Minibinder design against profilin

The target was profilin from Hymenostomatida, with the sequence: MSGWDQYVQYLTANQQVEYGLILGKTDGTIWASNVGLTTLYNNYQIDVEGQKANVNETANLLAAMNNNGVPTDPLCGIRIMNQKYYTVKYDADSQVWYLKKDHGGACIAITNQALVIGTFDITKKQQNGVAQNPGQVNKVVESLAATLKQAGY

The starting binder was: MKSKLSKEEQKDVREEMIFIFQILNPDFDPKNPSKIKKHLPLVKRILKDDYGDISEEELLEIYLQ

A model of the two together, with the target as the first chain:
Amino acid sequence: MSGWDQYVQYLTANQQVEYGLILGKTDGTIWASNVGLTTLYNNYQIDVEGQKANVNETANLLAAMNNNGVPTDPLCGIRIMNQKYYTVKYDADSQVWYLKKDHGGACIAITNQALVIGTFDITKKQQNGVAQNPGQVNKVVESLAATLKQAGY
Amino acid sequence: MKSKLSKEEQKDVREEMIFIFQILNPDFDPKNPSKIKKHLPLVKRILKDDYGDISEEELLEIYLQ
């Protein structure tokens, strides 16, 4: 088990997140996650009100990150694990990015080398029976990102 | 209210609005909302795909009922 895998275990503890991922900032590859993939889904088609588009989740996520959280492909938007997200707040000073999906959301903390991603779904329950929620996910993502930054990542 | 949304859909929309406001302000109190009107354009955009194009006035009415 790599050190990156241990960080993902911290994110996913007690089933507090739906998806916990650490991505390389430069290319968006998955360094570790609870999803068993090496990349996000980078080649699939969607139909938005009769208009077809191909989705590259990694490219769209990195482009929006570099555009203060604003999608550069407004039709595809920002998608993680085949779910669409909308930026709620992008804090350039703290390098934390908050997103909303239907009945859930995500927190993305940006370090020098990585994206630390925690998603949640309020229809999913933690080990203690409490629904997943943004406050807890924001806290754990931001805490891990602070640890990585202190270690020079 | 002139909404085409069902009562169940209106309940869902209100829950999503609370969620967005809590992301924007961790201290947001759903029972004593303040300063939510400035966020209604964002709420409208976020909810459009799942609930359709809901006016800011209707969003406010849904929240306050």

All structures and effects described here were predicted by computation, and none was checked by experiment.

The first variant was E16M+I46F+D50V. In the starting binder, which served as the initial baseline, E16 formed a salt bridge with target K100 and hydrogen bonds with target H103, I46 lay against target Y86 and K100, and D50 sat beside target D102. The combination was predicted to weaken binding and was dropped. It could not be placed reliably on the target. Losing the polar contacts of E16 was a plausible cost, but the effects of the three mutations could not be separated.

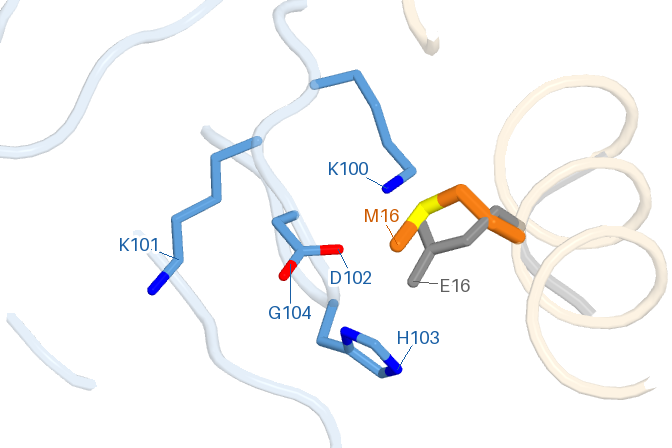
E16M laid onto the earlier design's pose, with the old side chain in gray, the new one in orange and target residues K100 to G104 in blue. The close-ups each come from a single predicted structure, whose polar contacts are dashed; the description keeps to bonds found in a majority of the models.

L24V shortened a side chain on the binder's first helix that rested against target V88. The result was a predicted loss, and the way the variant bound was uncertain. Valine branches close to the backbone and suits a helix less well than leucine, so its shape may have mattered more than its size.

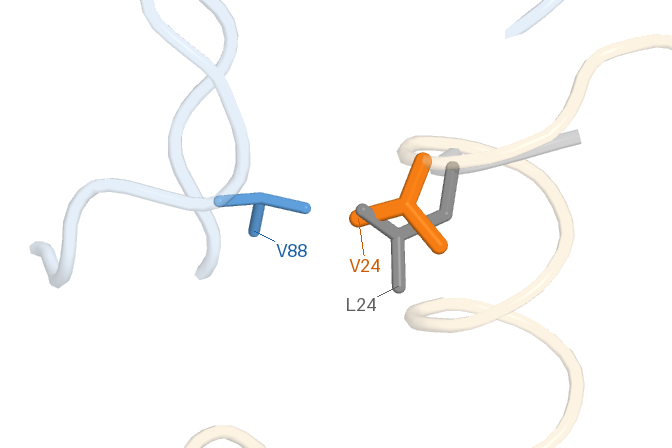
L24V beside target V88.

On the binder's second helix, D49Y replaced an aspartate that made a salt bridge with target K84 and a hydrogen bond with target Y86. This variant was a poorer predicted binder, with no dependable model of its contacts. Tyrosine carries no negative charge to pair with the lysine, which probably contributed to the loss.

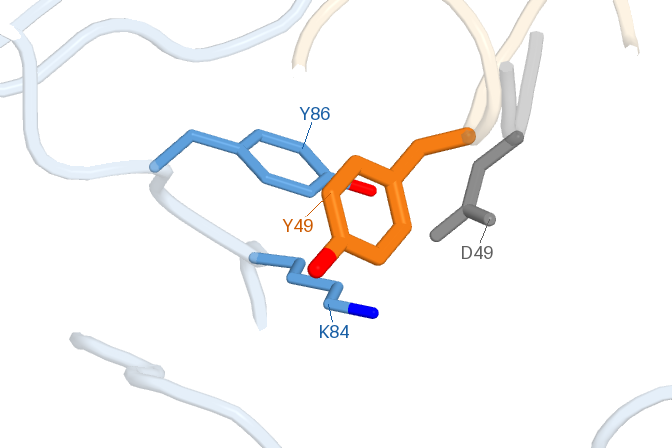
D49Y laid onto the earlier design's pose, with target K84 and Y86.

R45V removed a long, charged side chain that only grazed target Y86. Predicted binding was about the same, and the baseline kept R45. Although the variant's position on the target was unclear, the outcome suggested that the arginine contributed little in the starting design.

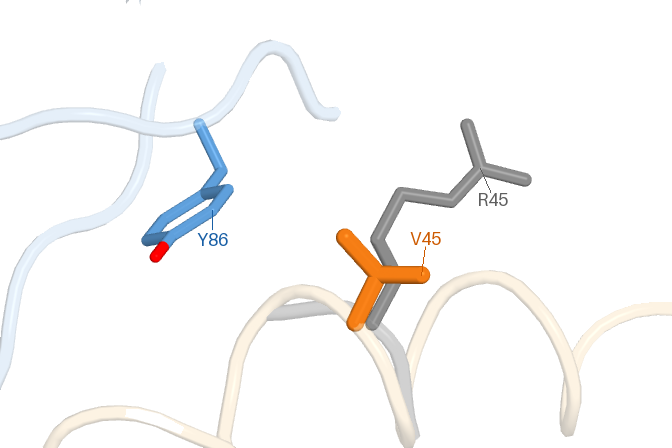
R45V near target Y86.

L24F put an aromatic ring in place of the leucine that touched target V88. It was predicted to weaken binding and was not kept. No trustworthy arrangement of the complex emerged, but one possibility was that the ring needed more room than this part of the interface offered.

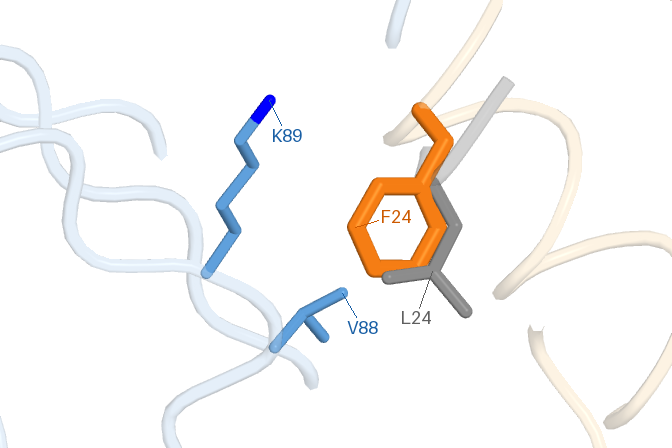
L24F with target V88 and K89.

I23F enlarged a binder residue nestled among target V88, Y98 and P134. A predicted loss followed, and the ring's contacts could not be established. This patch of the target was largely hydrophobic, as are both side chains, so a mismatch in size or shape was a likelier cause than a change in polarity.

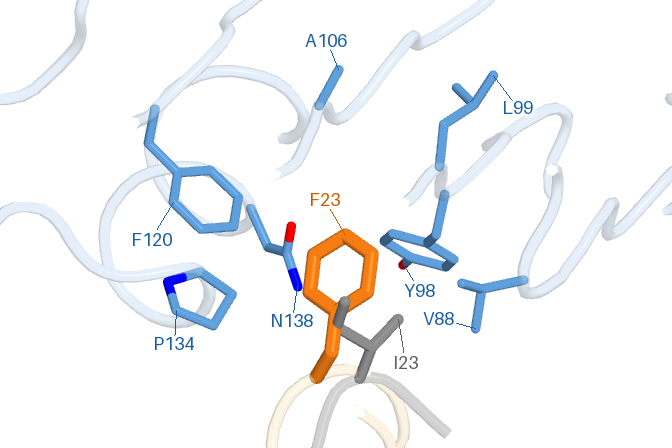
I23F among target residues including V88, Y98, F120 and P134.

D50Y exchanged the binder aspartate that lay against target D102, another negative charge, for a neutral aromatic residue. The prediction was essentially unchanged, so the baseline stayed as it was. The variant's binding geometry was unresolved. Any relief of charge repulsion may have been small, or offset by the difficulty of fitting a ring there.

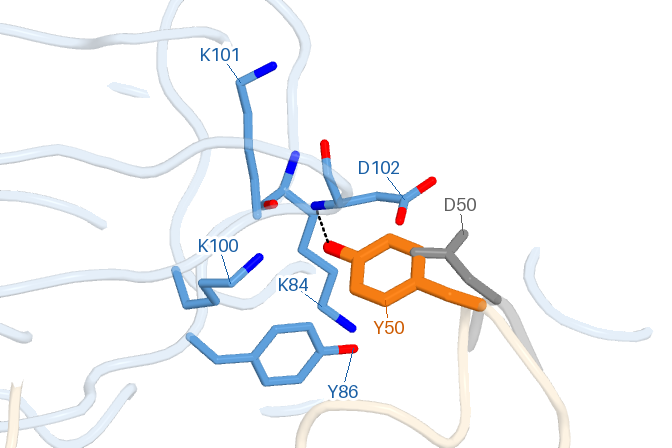
D50Y with target K84, Y86, K100, K101 and D102.

I46R introduced a positive charge where the binder's isoleucine had packed against target Y86 and K100. The mutation gave a poorer predicted binder that did not settle into a clear position. Arginine probably sacrificed compact hydrophobic packing while bringing a like charge close to the target lysine.

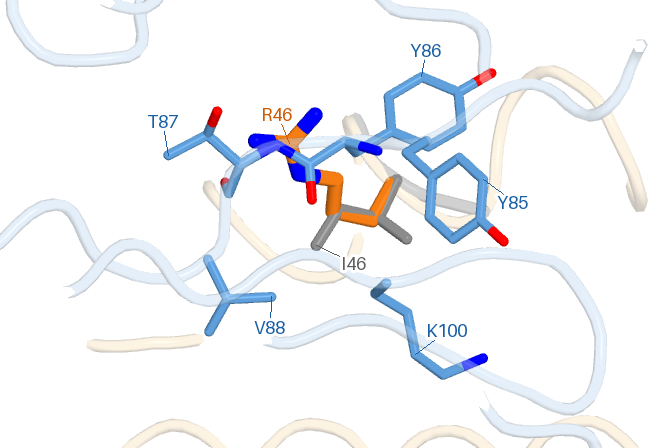
I46R laid onto the earlier design's pose, with target Y85 to V88 and K100.

D50M replaced the aspartate next to target D102 with a flexible, uncharged side chain. There was no appreciable predicted gain or loss, and it was not adopted. M50 still touched target D102, now without the charge conflict, and binder D49 gained packing against target Y86. Binder E16, however, lost its packing and a hydrogen bond with target H103, so the changes may have cancelled out.

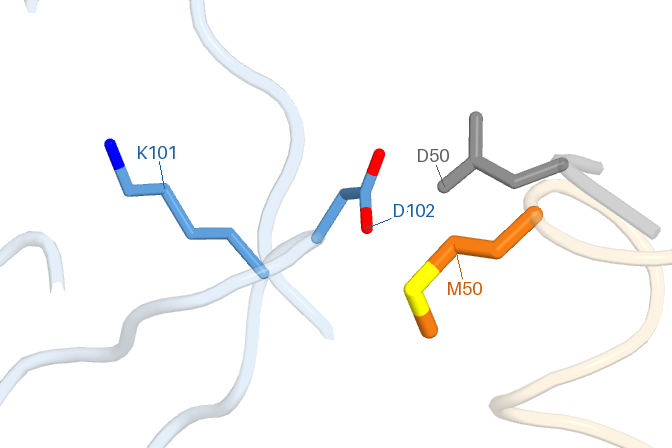
D50M beside target K101 and D102.

D49N swapped the carboxylate that engaged target K84 and Y86 for an amide of nearly the same size. Binding was predicted to weaken, and the modelled complex was too uncertain to supply new contacts. Asparagine can form hydrogen bonds but not a salt bridge. Together with D49Y, this pointed to the negative charge as the useful feature of binder position 49.

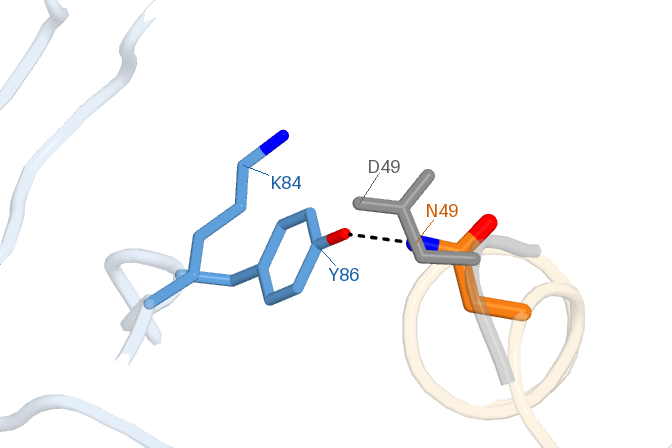
D49N with target K84 and Y86.

R45M+I46Y+D50G altered three residues of the binder's second helix. R45 had brushed target Y86, I46 had rested on target Y86 and K100, and D50 had adjoined target D102. The set produced a predicted loss and was discarded, with no reliable picture of the complex. Tyrosine may have fitted poorly, and glycine may have loosened the helix, but no single mutation could be blamed.

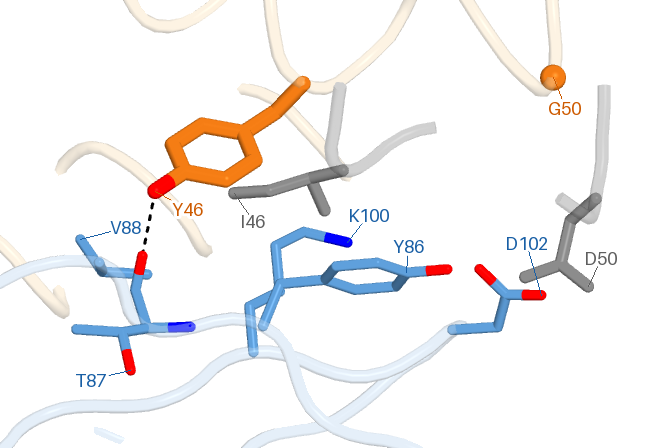
I46Y and D50G with target Y86, T87, V88, K100 and D102.

L24A cut the binder leucine that contacted target V88 down to a methyl side chain. The predicted gain was large, and this variant became the baseline. A24 lay against target K89 and Y98, and new packing appeared between binder F19 and target H103, binder I20 and target V88, and binder I23 and target L99. Binder E16 lost its hydrogen bonds to target H103 but also its unfavorable closeness to target D102. Small, helix-favoring alanine probably let the first helix settle differently against the target, in a way that leucine, valine and phenylalanine did not allow.

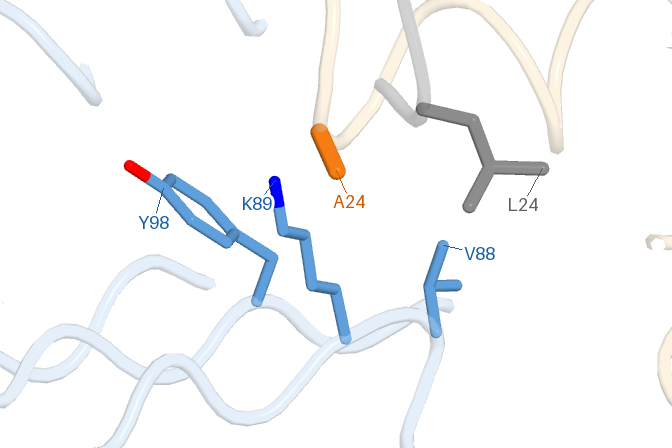
L24A with target V88, K89 and Y98.

Q22T, made on the L24A baseline, changed a glutamine that had only marginal contact with target P134. Predicted binding stayed roughly level, and Q22 was retained. The threonine touched the same proline just as lightly, consistent with a peripheral position that contributed little.

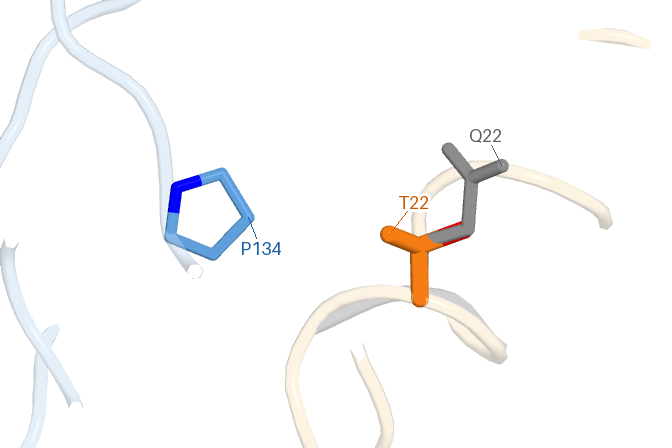
Q22T near target P134.

I20F placed a ring where the binder's isoleucine sat against target V88 and K100. The variant was a far poorer predicted binder and was set aside. Its placement on the target was unreliable, but the size of the loss suggested a snug site where extra bulk disturbed the seating of the first helix.

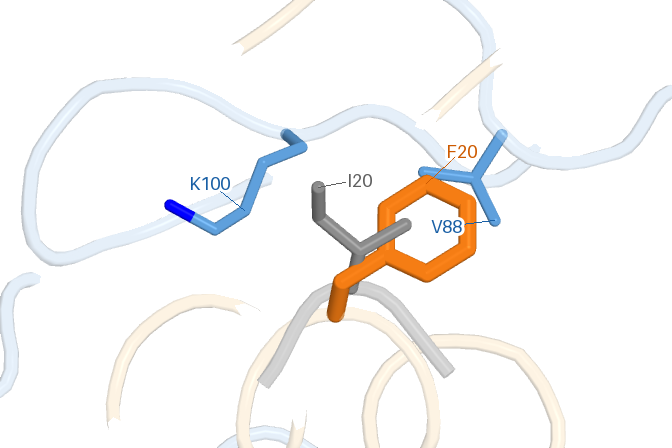
I20F with target V88 and K100.

F19L reduced a binder side chain surrounded by target K100, H103, G104, F120 and I122. It was predicted to strengthen binding and joined L24A in the baseline. L19 kept all those neighbors and also reached target P134. Binder E15 gained packing against target I122, and binder E16 recovered its hydrogen bond to the backbone of target H103, though it again came near target D102. In exchange, binder I23 lost a backbone hydrogen bond to target N138, and binder A24 no longer met target K89 or Y98. Leucine may have fitted this hollow more easily than a flat, rigid ring.

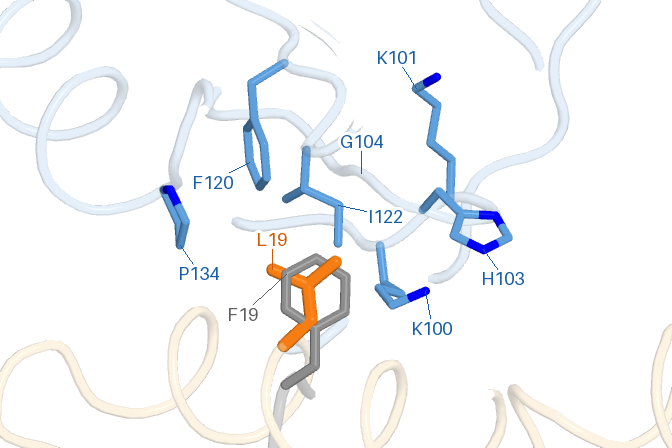
F19L among target residues including K100, H103, F120, I122 and P134.

F21I+H39Y+D50K changed two binder residues with no consistent target contact, F21 and H39, along with the aspartate near the like charge of target D102. The result was a better predicted binder, and all three mutations were carried forward. K50 packed against target D102 and formed a salt bridge with it, while I21 and Y39 still made no lasting contact. Packing appeared between binder E16 and target H103 and between binder D49 and target Y86, whereas binder I23 lost touch with target L99. Turning repulsion into attraction was the most direct explanation, especially as the uncharged D50Y and D50M had made little difference. D50K was never tried alone, however, so the other two mutations may have contributed.

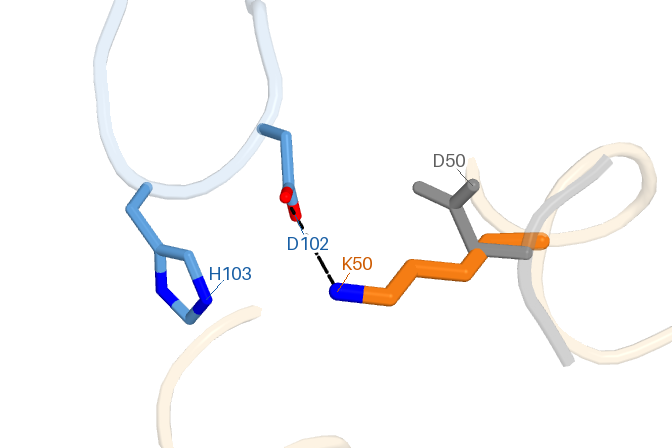
D50K with target D102 and H103.

The best design overall was F19L+F21I+L24A+H39Y+D50K, a far better predicted binder than the start, with a confidently modelled interface. Its sequence was: MKSKLSKEEQKDVREEMILIIQIANPDFDPKNPSKIKKYLPLVKRILKDKYGDISEEELLEIYLQ

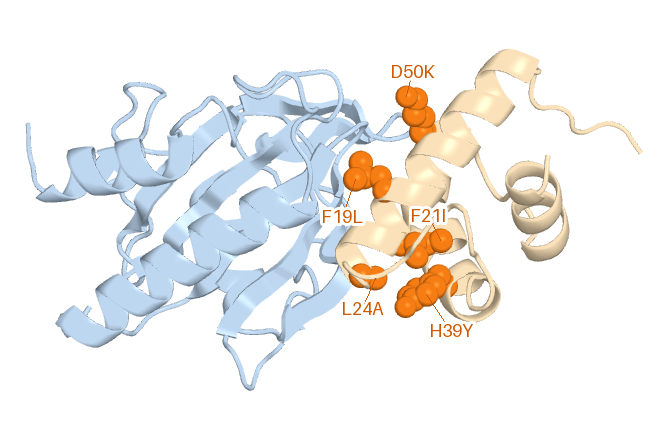
The whole final complex, with the target in pale blue, the binder in pale orange and the side chains that differ from the start as orange spheres.

Against this profilin, the predictions favored a core of medium-sized aliphatic side chains. On the binder's first helix, L19 occupied the site lined by target K100, H103, G104, F120, I122 and P134, I20 lay against target K100, and I23 met target V88, Y98, K100, F120 and P134. On the second helix, L42 covered target V88, and I46 covered target Y86 and K100. Binder position 24 did best with alanine, which had no direct contact in the final model and probably served by leaving room.

Around that core, the predictions favored complementary charges: binder E16 opposite target K100, with hydrogen bonds to target H103; binder D49 opposite target K84 and Y86; and binder K50 opposite target D102. The evidence was clearest for D49, since E16 was replaced and K50 introduced only in combinations. Binder positions 22 and 45 each tolerated the one single mutation tried, although R45 formed a hydrogen bond to the backbone of target T87 in the final model. The predictions argued against phenylalanine at binder positions 20, 23 and 24, valine at 24, arginine at 46 and loss of the negative charge at 49. Aromatic residues at binder position 46 were also suspect, though they were tried only alongside other mutations.